# Nanobody mutations against a LysR family protein

The binder covers a mostly helical surface of a regulatory helix-turn-helix LysR family protein from Stella. Short stretches of strand and loop complete the site, which mixes charged side chains with nonpolar ones. Every structure here, and every gain, loss or neutral effect, is a computational estimate rather than a measurement.

Target: MPSDEDAIRQQLRQRNLEAFRIVCETGSVTRAAERLKLSQPAVSQLIARIERSFGLRLFDRGLGRRLEATPAARALYLDVCRTLDAMARLEAAAVSLAKTRPAVKAGYGSDLSFYGD

Starting nanobody: QVQLVESGGGLVQAGDSLRLACAASGISVSLYPMGWFRQAPGKEREYIARILPGGGKTYYADSVKGRYTISRDNAKNTAYLQMNSLKPEDTANYYCAASKFFNPGADESEYDYWGQGTQVTVSS

Structure prediction before any mutation:
Amino acid sequence: MPSDEDAIRQQLRQRNLEAFRIVCETGSVTRAAERLKLSQPAVSQLIARIERSFGLRLFDRGLGRRLEATPAARALYLDVCRTLDAMARLEAAAVSLAKTRPAVKAGYGSDLSFYGD
Amino acid sequence: QVQLVESGGGLVQAGDSLRLACAASGISVSLYPMGWFRQAPGKEREYIARILPGGGKTYYADSVKGRYTISRDNAKNTAYLQMNSLKPEDTANYYCAASKFFNPGADESEYDYWGQGTQVTVSS
Repeated sequence: MPSDEDAIRQQLRQRNLEAFRIVCETGSVTRAAERLKLSQPAVSQLIARIERSFGLRLFDRGLGRRLEATPAARALYLDVCRTLDAMARLEAAAVSLAKTRPAVKAGYGSDLSFYGD
Repeated sequence: QVQLVESGGGLVQAGDSLRLACAASGISVSLYPMGWFRQAPGKEREYIARILPGGGKTYYADSVKGRYTISRDNAKNTAYLQMNSLKPEDTANYYCAASKFFNPGADESEYDYWGQGTQVTVSS
């Protein structure tokens, strides 16, 4: 398969998607850096790598200091939000399942070595 | 190049319902926050409602909460404002707006594109 697909896949990390979402929502690399606890240059480089790897222009300088999302960025934003929400739901499910394990008592006559739910 | 065109205004009786439409061109209503504002004669423009992209979360001014519903139809590239239980106080010119911000608030300065307005008159 083409290396372009590999480059895109390498940028689909949660940190990268979060940075992209925050820059979209705030129009500000500075606010994204604050929320992610990164330097402003680090967030700028992260965004630049995403743009290069996707072959897309994602942000333009608008009037004043606020970044404006391009049509490509706005379309990706919808998919990024769904992806991050799905990751959050998976985390919540795992936490919930971990909490219910101690409630299944050893010694309730059940063999905890069983499997096959 | 962006145009927002409101329609559906008119004269109605108190208690009636009315649906306003905002046909957009040059932007997609699925990708831009859309809002409705109104202006009664001699008053400042008042925020009414907005719908965000993504999950489509909606927000309403207290004065219309429970009576108005904002929605969109992505296939028709149109936003709507359903207005129920109309009161004479709802008489105003109603404006559709869109924002370049992903999460604008109630402040009209956060909206970049505006329609020409459609008049709603509610008689008692």

Numbering is sequential along each chain, without an antibody scheme. Each mutant is made from the parent, the best nanobody so far.

## Phenylalanine 102 to tyrosine

Phe102, in CDR3, rests against target Cys24, Glu25, Ala69, Arg74 and Tyr77. With tyrosine, predicted engagement of the target wanes. No reliable pose emerges, but the added hydroxyl may be hard to accommodate here. The parent stays.

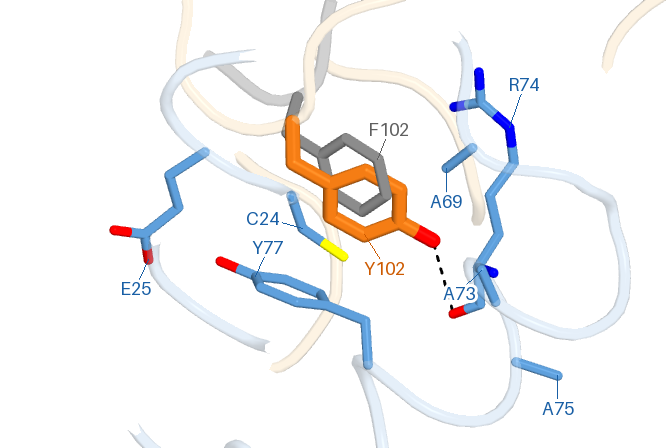
Phenylalanine 102 (old, gray) to tyrosine (new, orange), with target residues in blue, including Cys24, Arg74 and Tyr77. Each close-up shows one of several predicted models, with close polar atoms joined by dashes; the text follows the consensus of the predictions, so the two can differ.

## Glycine 54 to tryptophan

Gly54, in CDR2, only grazes target Leu78. The computed verdict on tryptophan: stabilizing for binding. The indole lies against target Leu78, Cys81, Arg82 and Asp85 and hydrogen-bonds to Asp85, probably helping by covering helix surface beyond glycine's reach. Elsewhere, binder Tyr32 gains a hydrogen bond to target Arg74, and CDR3 contacts shift. This mutant becomes the parent.

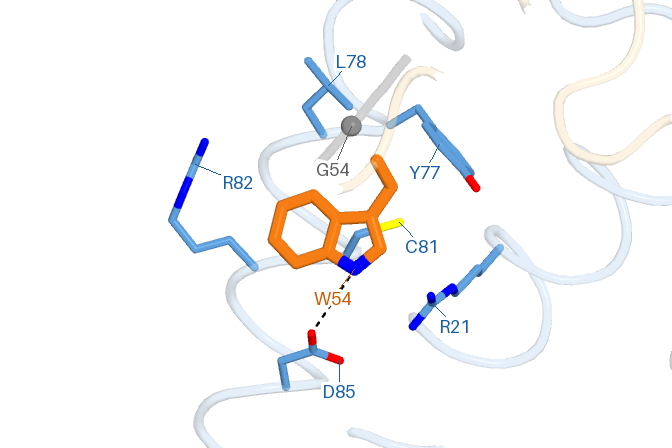
Glycine 54 to tryptophan, with target Leu78, Cys81, Arg82 and Asp85.

## Phenylalanine 102 to aspartate

Phe102 now touches target Cys24, Glu25, Arg74 and Tyr77. When aspartate is modeled, the complex is strongly destabilized. The pose is uncertain; a short carboxylate likely sacrifices nonpolar packing and may repel target Glu25. Phe102 remains.

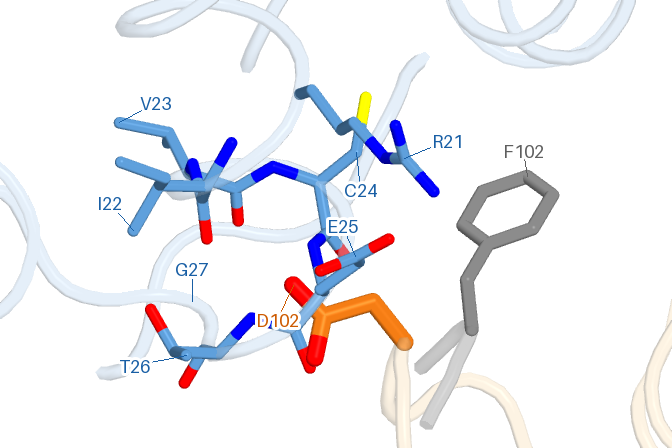
Phenylalanine 102 to aspartate, overlaid on the parent's pose, with target Cys24, Glu25 and Thr26.

## Phenylalanine 102 to leucine

Leucine replaces the same ring between target Cys24, Glu25, Arg74 and Tyr77. The predicted grip on the target tightens. Leu102 keeps all these neighbors but Arg74 and adds a backbone-to-backbone hydrogen bond with target Cys24. A smaller hydrophobic group may let the main chains approach. Leu102 joins Trp54 in the parent.

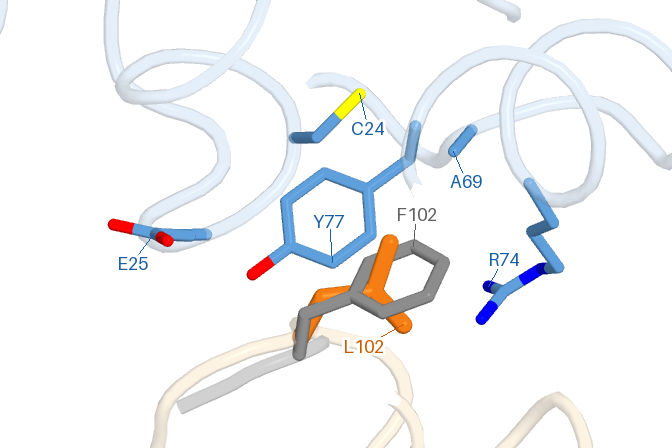
Phenylalanine 102 to leucine, with target Cys24, Glu25 and Tyr77.

## Aspartate 107 to serine

Asp107, in CDR3, has no lasting contact with the target. Serine is expected to leave the nanobody about as able to bind. It also finds no steady partner, which probably explains the indifference. The parent is kept.

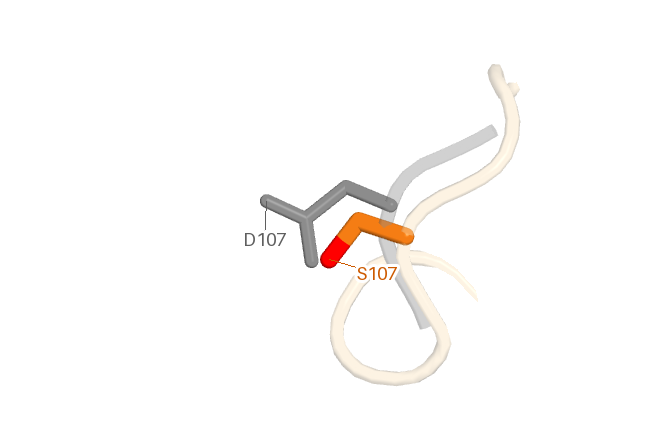
Aspartate 107 to serine, with no target residue near enough to draw.

## Phenylalanine 101 to arginine

Phe101, in CDR3, lies against target Thr26, Gly27 and Arg66. The prediction for arginine reads: probably a worse binder. Its positive charge lands near target Arg31 and Arg66, suggesting that repulsion replaces useful packing. Phe101 stays.

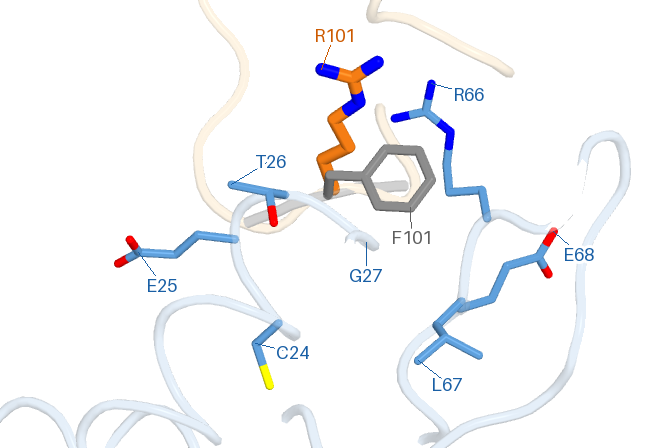
Phenylalanine 101 to arginine, with target Thr26, Gly27 and Arg66.

## Leucine 31 to phenylalanine

Leu31, in CDR1, leans on target Arg74 and hydrogen-bonds to it through the backbone. With phenylalanine, modeled engagement weakens. Both interactions survive and the ring also reaches target Leu78, so the contacts do not explain the loss. Leu31 is retained.

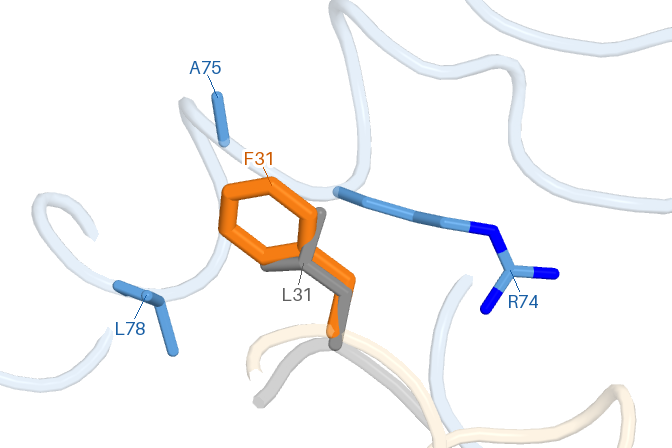
Leucine 31 to phenylalanine, with target Arg74, Ala75 and Leu78.

## Asparagine 103 to arginine

Asn103, in CDR3, touches target Glu25. The computed verdict on arginine: roughly neutral for binding. Arg103 keeps the contact and adds a hydrogen bond between the two backbones. No salt bridge appears, so the charge may contribute little. The parent is unchanged.

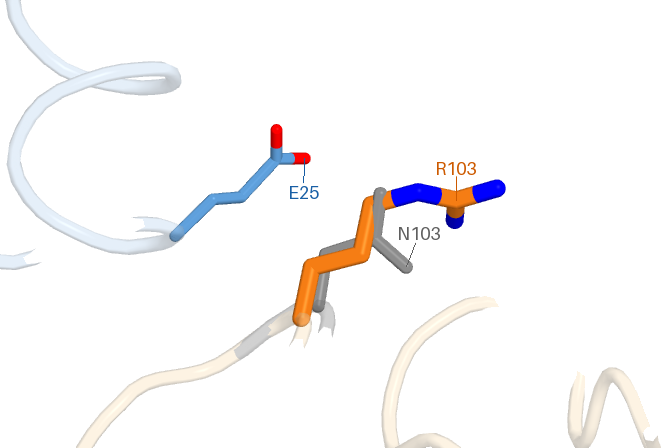
Asparagine 103 to arginine, with target Glu25.

## Tyrosine 32 to arginine and phenylalanine 101 to serine

Tyr32, in CDR1, rests on target Arg74, while Phe101 meets target Thr26, Gly27 and Arg66. When both mutations are modeled, the complex is greatly destabilized, with no dependable pose. Losing two rings and placing like charge beside target Arg74 could both hurt, but their effects cannot be separated. Neither mutation is kept.

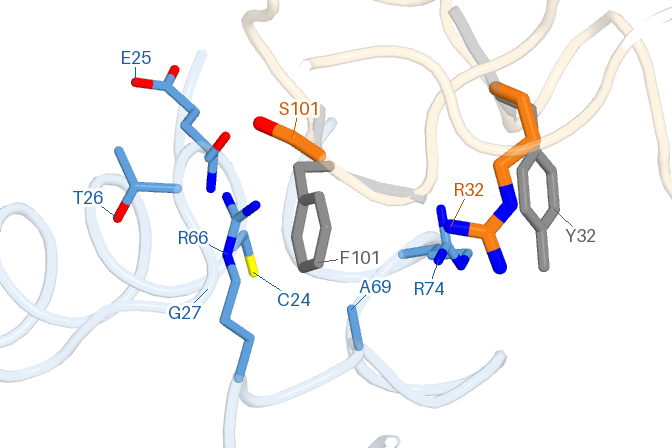
Tyrosine 32 to arginine and phenylalanine 101 to serine, overlaid on the parent's pose, with target Thr26, Arg66 and Arg74.

## Tyrosine 32 to glutamine

Here Tyr32, the neighbor of target Arg74, changes alone. The predicted grip loosens sharply, and the mutant cannot be placed reliably. Glutamine can still form hydrogen bonds, so the missing ingredient is plausibly the aromatic ring, whose flat face suits arginine. Tyr32 stays.

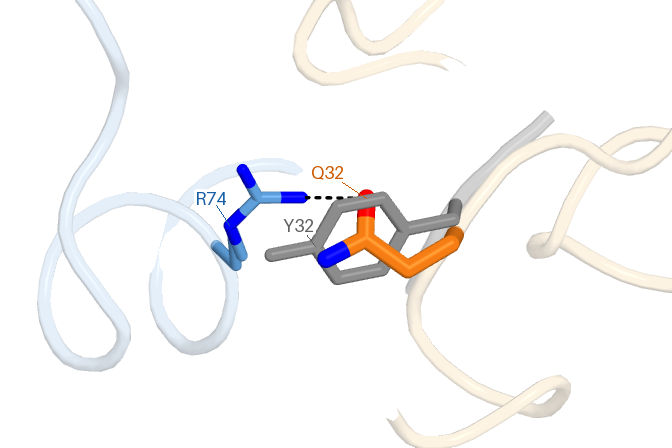
Tyrosine 32 to glutamine, with target Arg74.

## Leucine 31 to tyrosine and tyrosine 32 to glutamate

Both original residues press against target Arg74, and Leu31 adds its backbone hydrogen bond. The double mutant is expected to be far less able to bind. Its pose is unresolved and either mutation could be responsible, though offering that arginine an opposite charge is apparently not enough. The parent stands.

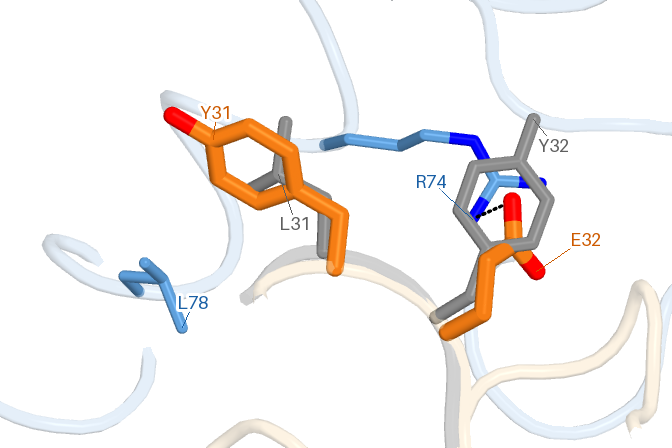
Leucine 31 to tyrosine and tyrosine 32 to glutamate, with target Arg74 and Leu78.

## Tryptophan 54 to glycine and phenylalanine 101 to asparagine

Trp54 spans target Leu78, Cys81, Arg82 and Asp85; Phe101 covers target Thr26, Gly27 and Arg66. The prediction for this pair reads: probably a much worse binder. Gly54 merely brushes target Leu78. Asn101 hydrogen-bonds to the target backbone at Thr26 and Gly27, and binder Asp112 gains a salt bridge to target Arg66. These polar gains seem unable to offset the lost packing. Both mutations are dropped.

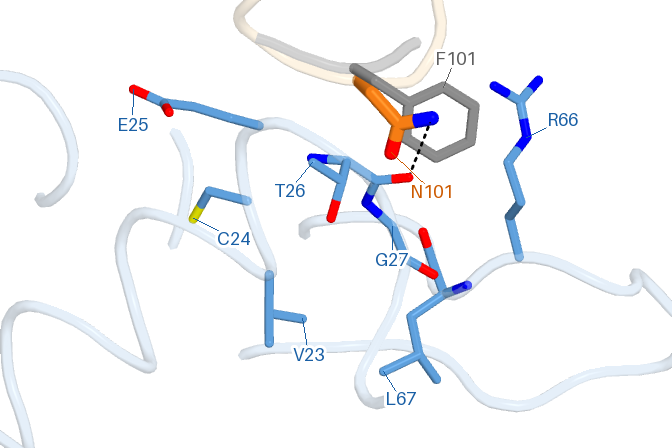
Phenylalanine 101 to asparagine, with target Glu25, Thr26 and Gly27.

## Serine 30 to arginine and phenylalanine 101 to valine

Ser30, in CDR1, has no stable target partner, whereas Phe101 touches target Thr26, Gly27 and Arg66. With both mutations, predicted engagement intensifies. Arg30 only skims target Leu78, and Val101 retains target Thr26 and Arg66. Binder Asn103 gains a backbone-to-backbone hydrogen bond with target Glu25, and binder Asp112 a salt bridge with target Arg66. The smaller valine may let CDR3 settle, but neither mutation can be credited alone. Both enter the parent.

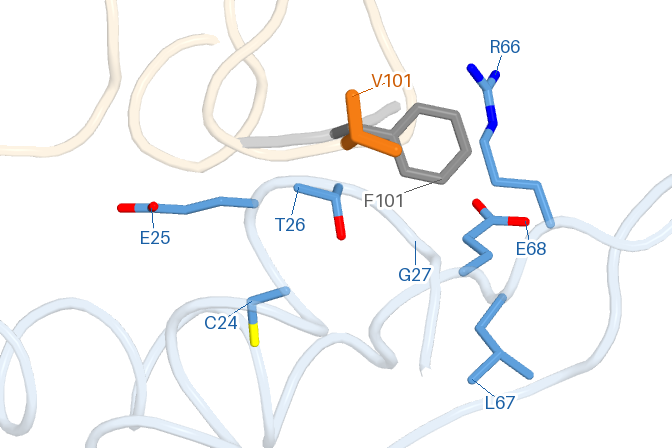
Phenylalanine 101 to valine, with target Thr26, Gly27 and Arg66.

## Tryptophan 54 to glycine

Trp54 now covers target Leu78, Cys81 and Arg82 and hydrogen-bonds to Asp85. The computed verdict on reverting it alone: strongly destabilizing for binding. Glycine keeps just a glancing contact with Leu78. Target Arg74 also loses its hydrogen bond with binder Tyr32 and its contact with binder Leu102, suggesting that the indole steadies the wider interface. Trp54 stays.

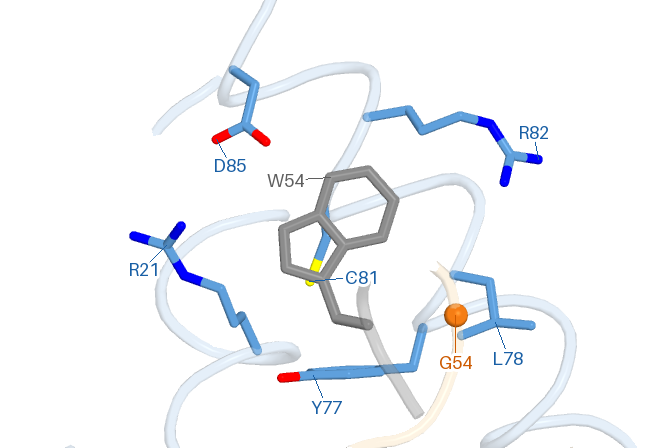
Tryptophan 54 to glycine, with target Leu78, Cys81, Arg82 and Asp85.

## Serine 109 to aspartate

Ser109, in CDR3, scarcely reaches target Arg66. When aspartate is modeled, the stability of the complex is essentially unaffected. Asp109 makes a backbone hydrogen bond to that arginine, perhaps too exposed to water to add much. The parent is retained.

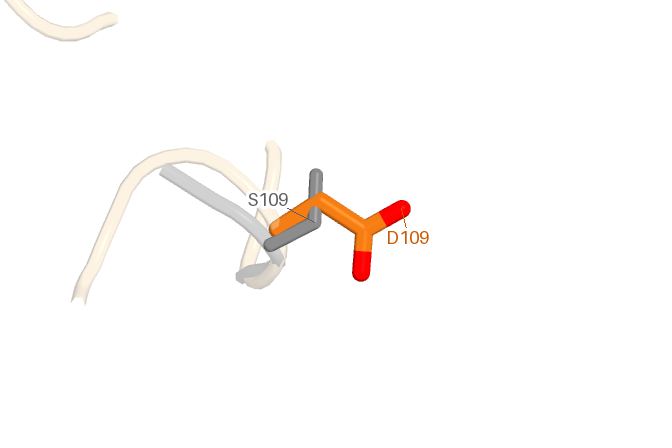
Serine 109 to aspartate, with no target residue close enough to draw.

## Arginine 30 to glycine and leucine 31 to glutamate

Arg30 grazes target Leu78, while Leu31 holds target Arg74 through packing and a backbone hydrogen bond. The double mutant's predicted grip loosens greatly. Gly30 has no steady contact, and Glu31 keeps only the hydrogen bond. Binder Tyr32 loses its bond to target Arg74, and binder Trp54 loses target Cys81 and Arg82. Lost nonpolar contact or a more flexible CDR1 could be responsible. Neither mutation is kept.

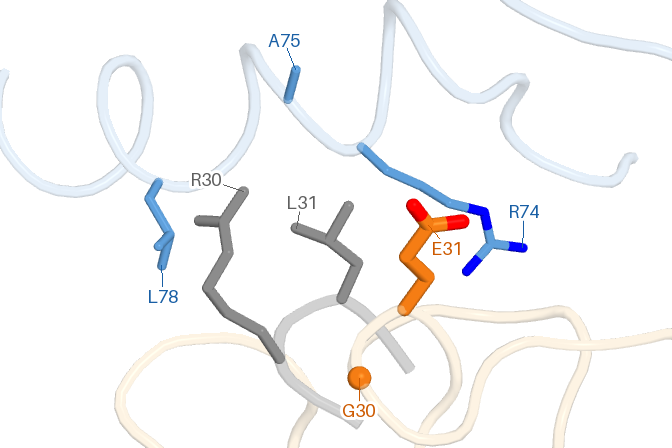
Arginine 30 to glycine and leucine 31 to glutamate, with target Arg74, Ala75 and Leu78.

## Valine 101 to leucine

Val101 sits against target Thr26 and Arg66. Leucine is expected to leave the nanobody about equally able to bind. It touches the same two residues, suggesting room for either aliphatic shape. Val101 stays.

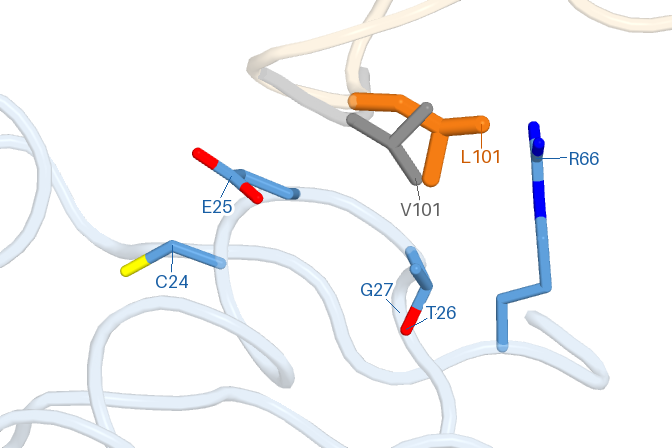
Valine 101 to leucine, with target Thr26, Gly27 and Arg66.

## What the predictions favor

The best design carries serine 30 to arginine, glycine 54 to tryptophan, phenylalanine 101 to valine and phenylalanine 102 to leucine. It is predicted to bind far better than the start, with a confidently modeled interface.

Final nanobody: QVQLVESGGGLVQAGDSLRLACAASGISVRLYPMGWFRQAPGKEREYIARILPWGGKTYYADSVKGRYTISRDNAKNTAYLQMNSLKPEDTANYYCAASKVLNPGADESEYDYWGQGTQVTVSS

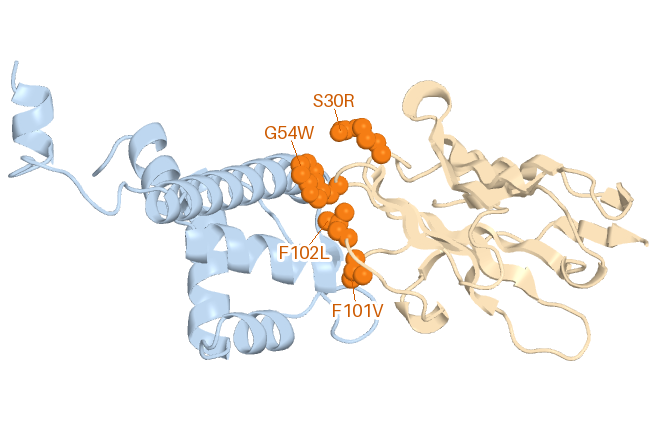
The final complex, with the target pale blue, the binder pale orange and side chains that differ from the start as orange spheres.

The predictions favor a binder that uses all three loops. In CDR2, tryptophan at 54 supplies a broad ring for the target helix and a hydrogen bond for its Asp85. In CDR1, leucine at 31 and aromatic tyrosine at 32 hold target Arg74; the separate value of Arg30 is unknown.

In CDR3, they favor modest aliphatic side chains: leucine at 102, and valine or leucine at 101. Around these, binder Leu102 and Asn103 pair with the target backbone, while binder Lys100 and Asp112, both untested, form salt bridges with target Glu68 and Arg66, respectively. The mutations tried at 103, 107 and 109 matter little.

The predictions disfavor removing the rings at 32 or 54, enlarging 31 to phenylalanine, placing positive charge at 101, and putting tyrosine or aspartate at 102. Despite its many charges, this surface appears to reward well-fitted nonpolar packing most.